Mutating a minibinder against ribosomal protein S17

The target is 30S ribosomal protein S17 from Candidatus Micrarchaeota, a component of the small ribosomal subunit. The sequence used here may cover just one domain of it.

Target sequence: MINLECNDPKCPIHGNLKTRGAEFEGIVVSTKAAKTAIIKREYTIFLHKYERSLRKTSKIHAYSPECMNIKTGDKVLIAGCRKVSKTKAFVVMKKVSGD

The site spreads across several strands and their adjoining loops, mixing aromatic and aliphatic side chains with lysines and arginines. The design set against it is a helical minibinder of 79 residues.

Starting design: GHHSERERRARRRRRELRRRLRRRYRRYLRRHRGEAWKSMMGRMIMRHHLDMMAELDDPDEMDLVMAHARREMARVAAQ

Folding the sequences together gives this model.
């Protein structure tokens, strides 16, 4: 749905929130707090000597403008931005199809 | 015995590398405090690698984890 009525000044698309160029993919694991998405990112290290991998996940708190219509389970791109709250220095840029 | 001495070497190396990683993170934090997202990424990198070191028994693997942490902090810093 195209929303020409998005007036959120912190929306990176419809407002004026500046972002860094680097974007990170992740899976939304919570949207319970208003305009907030918690994003899970998987992080893997390959250990050459034992030919095995170590995996860890992290959760990033991102600002999610309502126009993004983000739900739990969505894959999203997030970008770094100024600190918009005590725990949020990332913003949701868009949903990502599974490719 | 040999088994006990290997375990002591591993504990000493783990403690040393954990100290070095925390020190590297503090330097990284001073350099990147103006960019909150880099600070948050650096903390996640530090925390994850400290946790991985705690799970390892082999000092050589701990050294690989430390090297990976250094590379990851540098990669984020360059963005």
């Amino acid at each position: 749905m195209i929303n020409l009525e998005c007036n959120d000044p912190k929306c990176p698309i419809h407002g004026n929130l500046k972002t860094r160029g680097a974007e990170f993919e992740g899976i939304v694991v919570s949207t319970k707090a208003a305009k907030t998405a918690i994003i899970k990112r998987e992080y893997t290290i390959f250990l050459h000597k034992y030919e095995r991998s170590l995996r860890k996940t992290s959760k990033i708190h991102a600002y999610s403008p309502e126009c993004m219509n983000i739900k739990t389970g969505d894959k999203v791109l997030i970008a770094g931005c100024r600190k918009v709250s005590k725990t949020k220095a990332f913003v949701v840029m868009k949903k990502v199809s599974g490719d | 015995g040999h088994h006990s001495e290997r375990e002591r070497r591993a504990r000493r190396r783990r403690r040393e590398l954990r100290r070095r990683l925390r020190r590297r993170y503090r330097r990284y934090l001073r350099r990147h405090r103006g960019e909150a997202w880099k600070s948050m990424m650096g903390r996640m990198i530090m925390r994850h690698h400290l946790d991985m070191m705690a799970e390892l028994d082999d000092p050589d693997e701990m050294d690989l984890v430390m090297a990976h942490a250094r590379r990851e902090m540098a990669r984020v810093a360059a963005q």

All structures here are computed models, and all binding outcomes are predictions drawn from them, not measurements.

At the start, the binder's second helix runs from the area around target F90 to target Y43, I45 and K56. Its third helix passes target K49, Y50 and R52 and continues toward target R41. Each variant is made from the best design so far, called the reference, and compared with it.

M40→E is predicted to stabilize the complex with the target. In the binder's second helix, methionine rests against target T87, A89 and F90, whereas glutamate keeps only F90. An acid may suit this generally basic site, but the contacts alone do not explain the gain. The mutation is carried forward in the new reference.

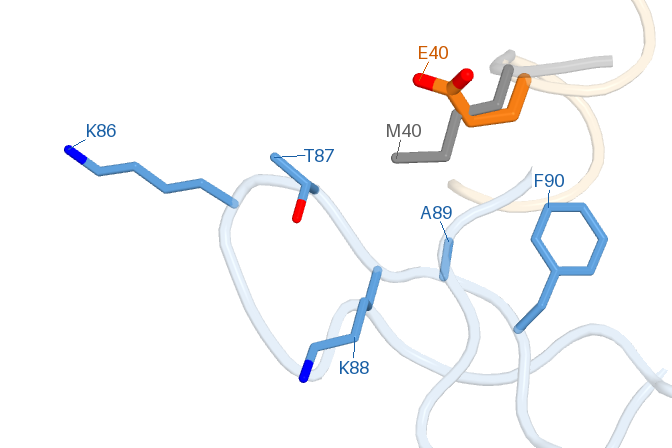
Binder M40→E beside target T87, A89 and F90, with the old side chain in gray, the new one in orange and target residues in blue. In every panel, a dashed line is a polar contact in that particular model; only those that persist from model to model count as bonds in the text.

For the S39→Q variant, predicted binding is far weaker than that of the reference. Binder S39, in the second helix, has no lasting contact with the target, and the glutamine variant cannot be placed reliably on the site. No lost interaction accounts for so large a drop. Serine stays.

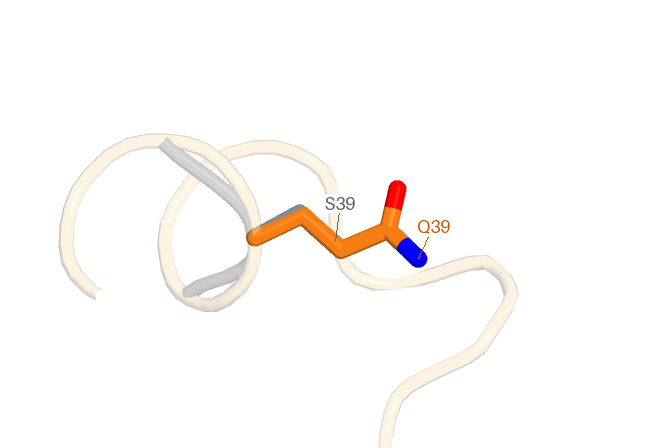
Binder S39→Q laid onto the earlier design's pose, with no target residue near enough to draw.

In the model, the E55→Y variant seems to bind much less strongly than the reference. Binder E55, late in the second helix, forms a salt bridge with target K56. With tyrosine there, no dependable binding arrangement emerges. Losing the charge pair is a plausible cause, though the bulky ring may also contribute. E55 is retained.

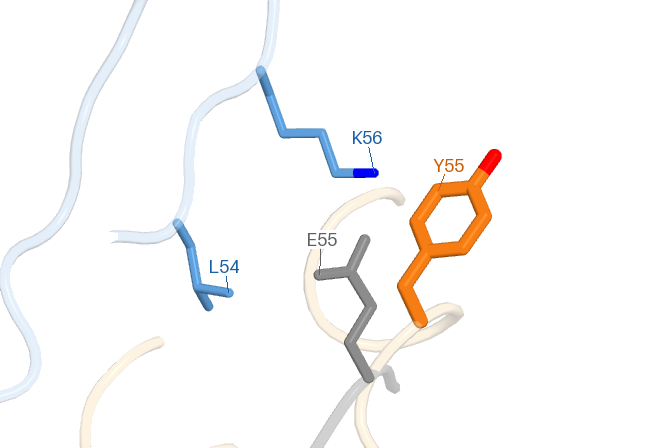
Binder E55→Y with target L54 and K56.

With A36→D installed, the design is expected to be an inferior binder. The alanine, at the start of the second helix, sits against target K83. Aspartate could in principle pair with that lysine, but the variant's position on the target is too uncertain for its contacts to be read. The reference keeps alanine.

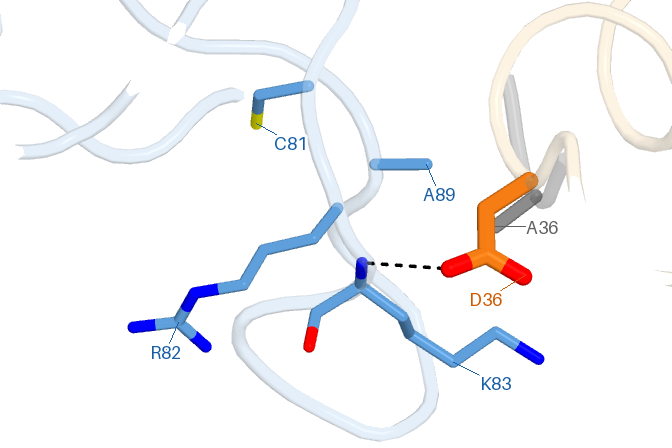
Binder A36→D with target C81, R82, K83 and A89.

Against the reference, E61→Y likely loses on predicted binding, and by a wide margin. Binder E61, in the third helix, lies along target L47 and Y50 and makes a salt bridge with target R52. The tyrosine variant has no well-defined docking, perhaps because a large neutral ring cannot replace that charge pair. It is set aside.

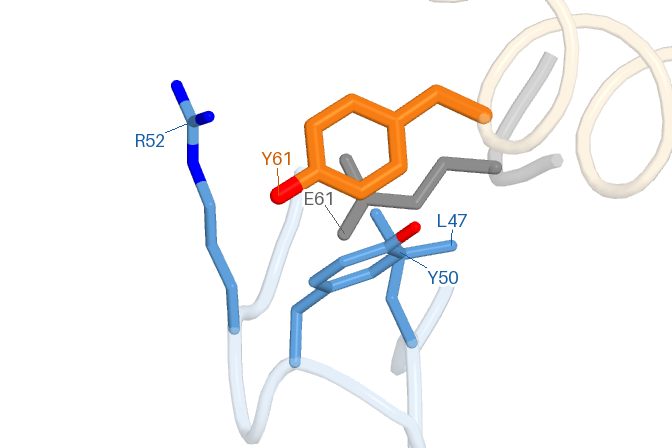
Binder E61→Y with target L47, Y50 and R52.

H68→E is computed to be strongly unfavorable for binding. The histidine, in the binder's third helix, hydrogen-bonds to target Y43 and leans on both Y43 and I45. With glutamate the model cannot settle on a complex. A carboxylate is probably a poor substitute for a ring beside this largely nonpolar patch, and H68 stays.

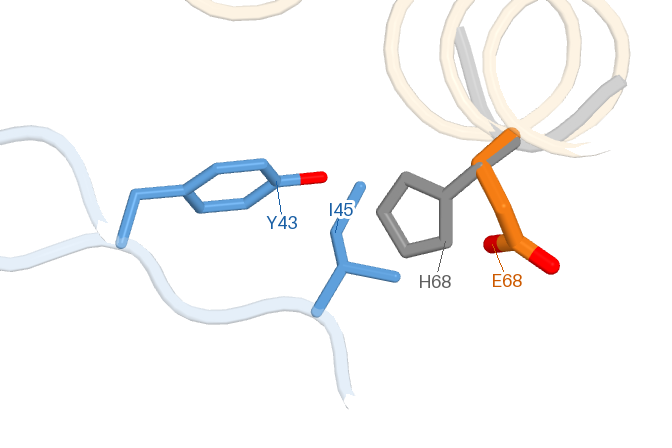
Binder H68→E laid onto the earlier design's pose, with target Y43 and I45.

E61→D is predicted to destabilize the complex. Aspartate preserves the charge that binder E61 offers target R52, yet the variant's placement is unreliable. Being one methylene shorter, it may be unable to reach the arginine while also lying against target L47 and Y50. Charge alone appears insufficient here, and glutamate remains.

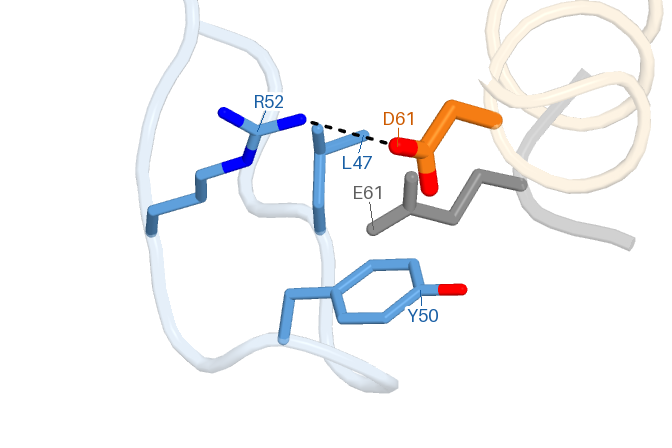
Binder E61→D with target L47, Y50 and R52.

For the L64→E variant, modeled binding is far stronger than that of the reference. In the reference, this third-helix leucine touches target Y50. Glutamate instead lies against target L47 and H48 and hydrogen-bonds to the backbone of target H48 and K49. Backbone NH groups are good partners for a carboxylate, so the new side chain plausibly anchors the helix to this target loop.

Other contacts shift too. Binder L56 now meets target L47, and binder D58 gains packing and a salt bridge with target K49. Binder H68 loses its hydrogen bond and packing with target Y43, so that pairing seems dispensable in this setting. The variant becomes the reference, carrying E40 and E64.

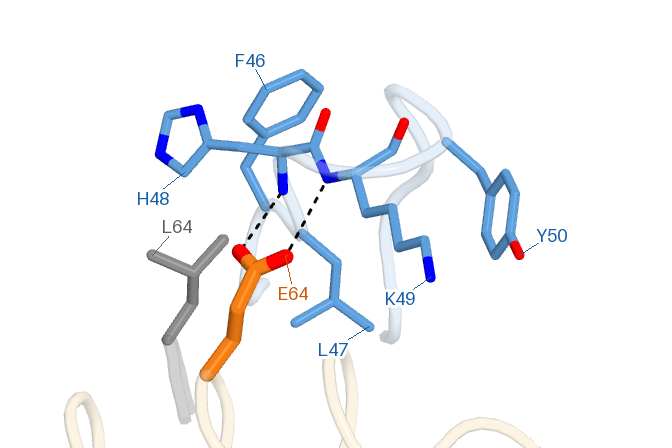
Binder L64→E with target F46, L47, H48, K49 and Y50.

The E61→M variant seems, by prediction, to bind less strongly than the reference. Methionine still touches target Y50 but gives up target L47 and the salt bridge to target R52. The recently gained contacts of binder L56 with target L47 and binder D58 with target K49 also disappear. A long, flexible side chain without the charge apparently cannot hold this region together, so E61 is kept.

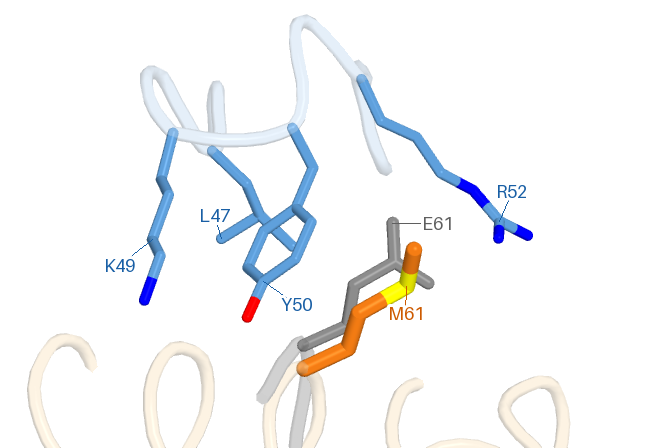
Binder E61→M with target L47, K49, Y50 and R52.

With D60→Y in place, the design is predicted to be a poorer binder. Binder D60, early in the third helix, rests against target K49 and forms a salt bridge with it. Tyrosine spreads over target L47, K49 and Y50 and hydrogen-bonds to the K49 backbone, but the charge pair is gone. Binder L56 and D58 also lose their packing against target L47 and K49, respectively, and binder H48 loses its hydrogen bond to the backbone of target T57. The wider local contact does not seem to repay these losses. D60 stays.

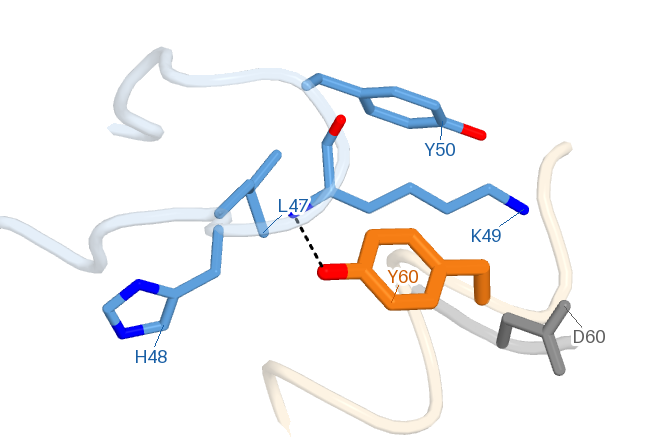
Binder D60→Y with target L47, H48, K49 and Y50.

Against the reference, D60→R likely loses heavily on computed binding. Arginine touches target Y50 and puts a positive charge where aspartate pairs with target K49. Binder D58 also loses its hold on that lysine, and binder L56 leaves target L47, although binder H68 regains contact with target Y43. Repulsion would explain why reversing the charge costs more than removing it with tyrosine. The mutation is dropped.

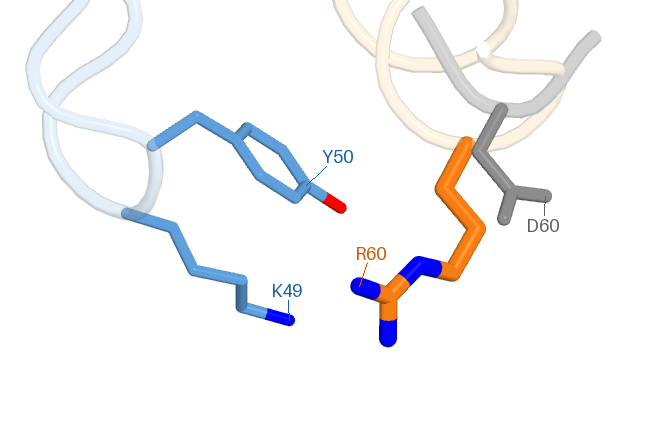
Binder D60→R with target K49 and Y50.

A36→G is roughly neutral for predicted binding. Where alanine sits against target K83, glycine only grazes target C81, K83 and A89. Binder H68 picks up target Y43, while binder H48 loses its hydrogen bond to target T57 and binder Q79 parts from target A22. The methyl group appears to matter little overall, but with no gain the reference is unchanged.

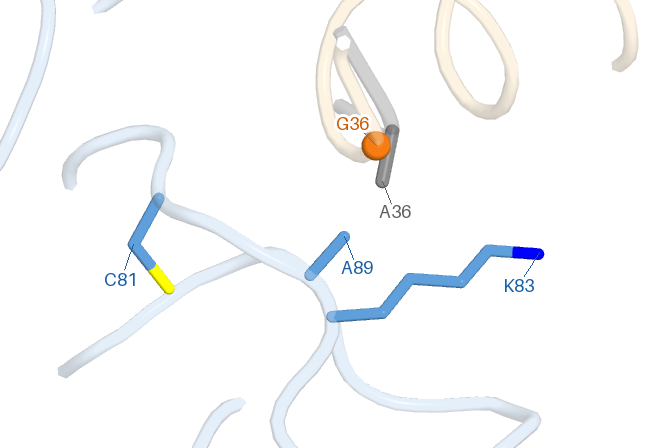
Binder A36→G with target C81, K83 and A89.

E61→R is predicted to destabilize the complex severely. It replaces the acidic partner of target R52 with another arginine, and no trustworthy bound arrangement results. Like-charge repulsion is a reasonable inference. Together with the tyrosine, aspartate and methionine variants, this suggests that binder position 61 needs both negative charge and the reach of glutamate, which is retained.

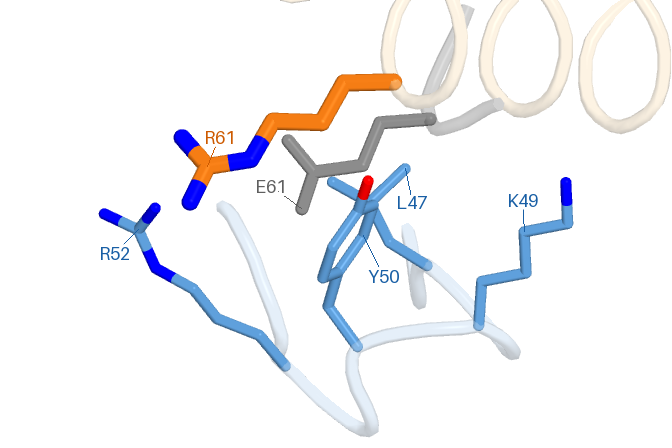
Binder E61→R with target L47, K49, Y50 and R52.

For the K38→A variant, predicted binding is stronger than that of the reference. Neither lysine nor alanine at this second-helix position makes a persistent contact with the target. Far along the chain, binder E72 gains a salt bridge with target R41, and binder Q79 comes against target G21. The effect is presumably indirect: alanine favors helix formation, and removing a lysine reduces the positive charge brought to a basic site. A38 joins E40 and E64 in the reference.

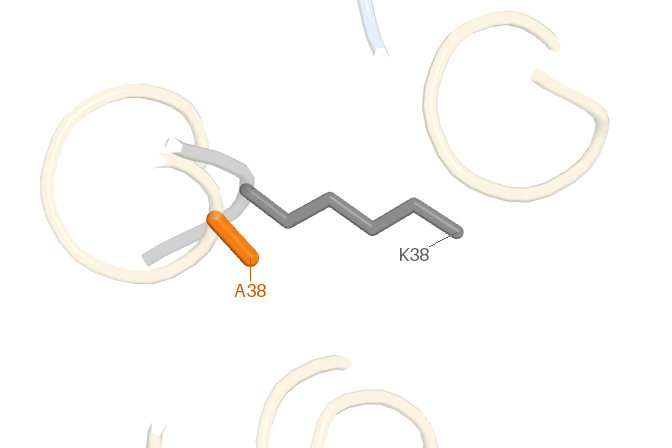
Binder K38→A, with no target residue near enough to draw.

Made on this updated reference, the A36→D variant seems to bind less strongly in the model. This time its contacts can be read: aspartate replaces alanine's packing against target K83 with a salt bridge to it, while the bridge from binder E72 to target R41 is lost. Since glycine is tolerated and aspartate fares worse on two backgrounds, the position may prefer a small, uncharged residue. A new salt bridge need not repay the cost of stripping water from a charge. Alanine stays.

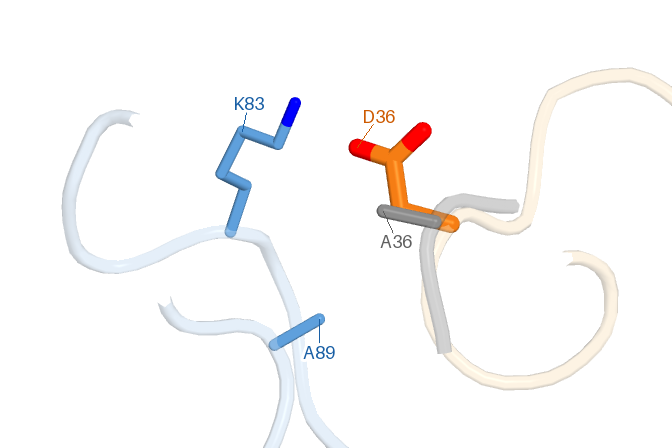
Binder A36→D with target K83 and A89.

With H48→M installed in the second helix, the binder is expected to be inferior. Methionine preserves the histidine's packing against target Y43 and K56 but loses its hydrogen bond to the backbone of target T57. Binder H49 and M52 also lose contact with target Y43, including the hydrogen bond from H49. The polar ring probably helps align this stretch of helix on the strands, and histidine is kept.

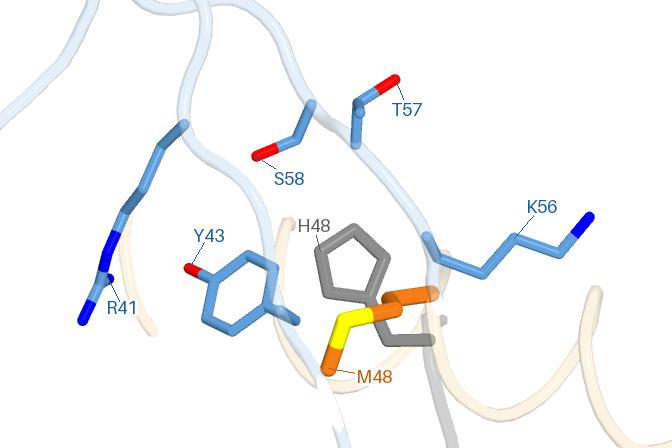
Binder H48→M with target R41, Y43, K56, T57 and S58.

Against the reference, E64→N likely loses by a large margin in predicted binding. Asparagine hydrogen-bonds to the backbone of target F46 instead of target H48 and K49. Binder E61 takes over those backbone partners but leaves target Y50. The hydrogen bonds from binder D58 to target Y50 and from binder H49 to target Y43 break, while binder I45 comes against that same Y43. The shorter, neutral amide seems to let the interface slip into a poorer arrangement. E64 remains.

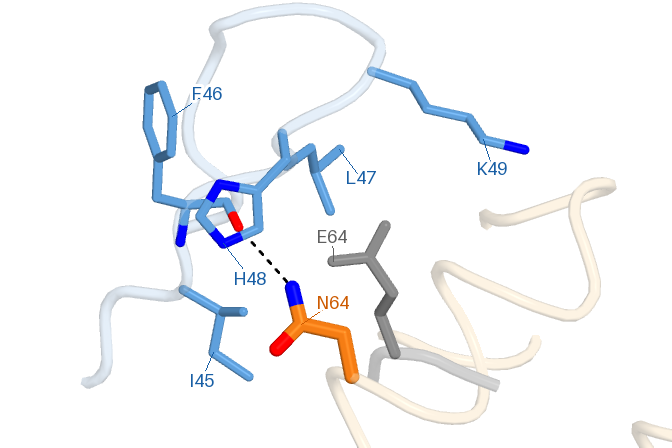
Binder E64→N with target I45, F46, L47, H48 and K49.

E64→F is highly unfavorable for modeled binding. Phenylalanine lies against target I45 and L47, but its ring cannot make glutamate's hydrogen bonds to the loop backbone. Binder H49 loses its hydrogen bond to target Y43, and binder L56 and D58 lose their packing against target L47 and K49. With leucine, asparagine and phenylalanine all well behind glutamate, a carboxylate that reaches the backbone looks like the important feature. The reference stands.

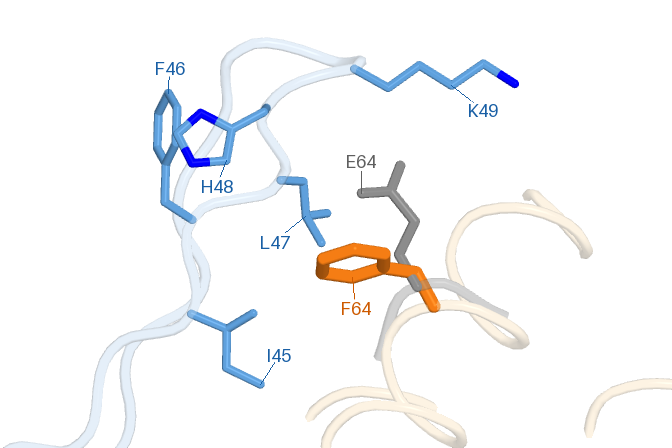
Binder E64→F with target I45, F46, L47, H48 and K49.

The best design overall carries M40→E, L64→E and K38→A. It is predicted to bind far better than the starting design, and its interface is modeled with confidence.

Final design: GHHSERERRARRRRRELRRRLRRRYRRYLRRHRGEAWASEMGRMIMRHHLDMMAELDDPDEMDEVMAHARREMARVAAQ

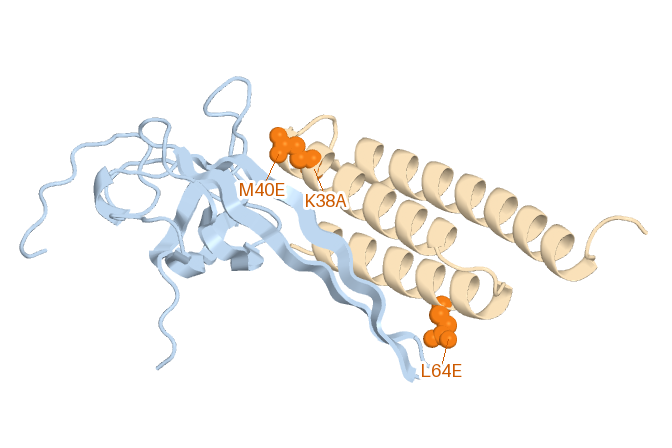
The whole final complex, with the target in pale blue, the binder in pale orange and the side chains changed by K38→A, M40→E and L64→E as orange spheres.

The predictions favor, above all, a cluster of acidic binder residues facing the target stretch from L47 to R52. Binder position 64 does best with glutamate, bonded to the backbone of target H48 and K49. Position 61 favors glutamate for its reach to target R52, and position 60 favors aspartate paired with target K49. Binder L56 and D58 support this cluster in the model.

Along the second helix, the predictions favor keeping binder E55 opposite target K56, histidine at binder position 48 for the backbone of target T57, and a small, uncharged residue at binder position 36. Binder W37 and M41 cover the area around target F90, M44 meets target I60, and H49 and M52 meet target Y43, though none of these is tested by mutation. In the third helix, histidine at position 68 is much preferred to glutamate beside target I45. Binder A38, S39 and E40 are each favored over the one alternative compared, for reasons their own contacts do not reveal.

The changes to avoid, on these predictions, are removing or reversing the negative charges at binder positions 55, 60, 61 and 64, shortening E61, and trading the hydrogen bonds to the target backbone for nonpolar bulk. Adding acids indiscriminately is also disfavored, as positions 36 and 68 show: even on this basic site, the predicted benefit of a carboxylate depends on where it sits and how far it reaches.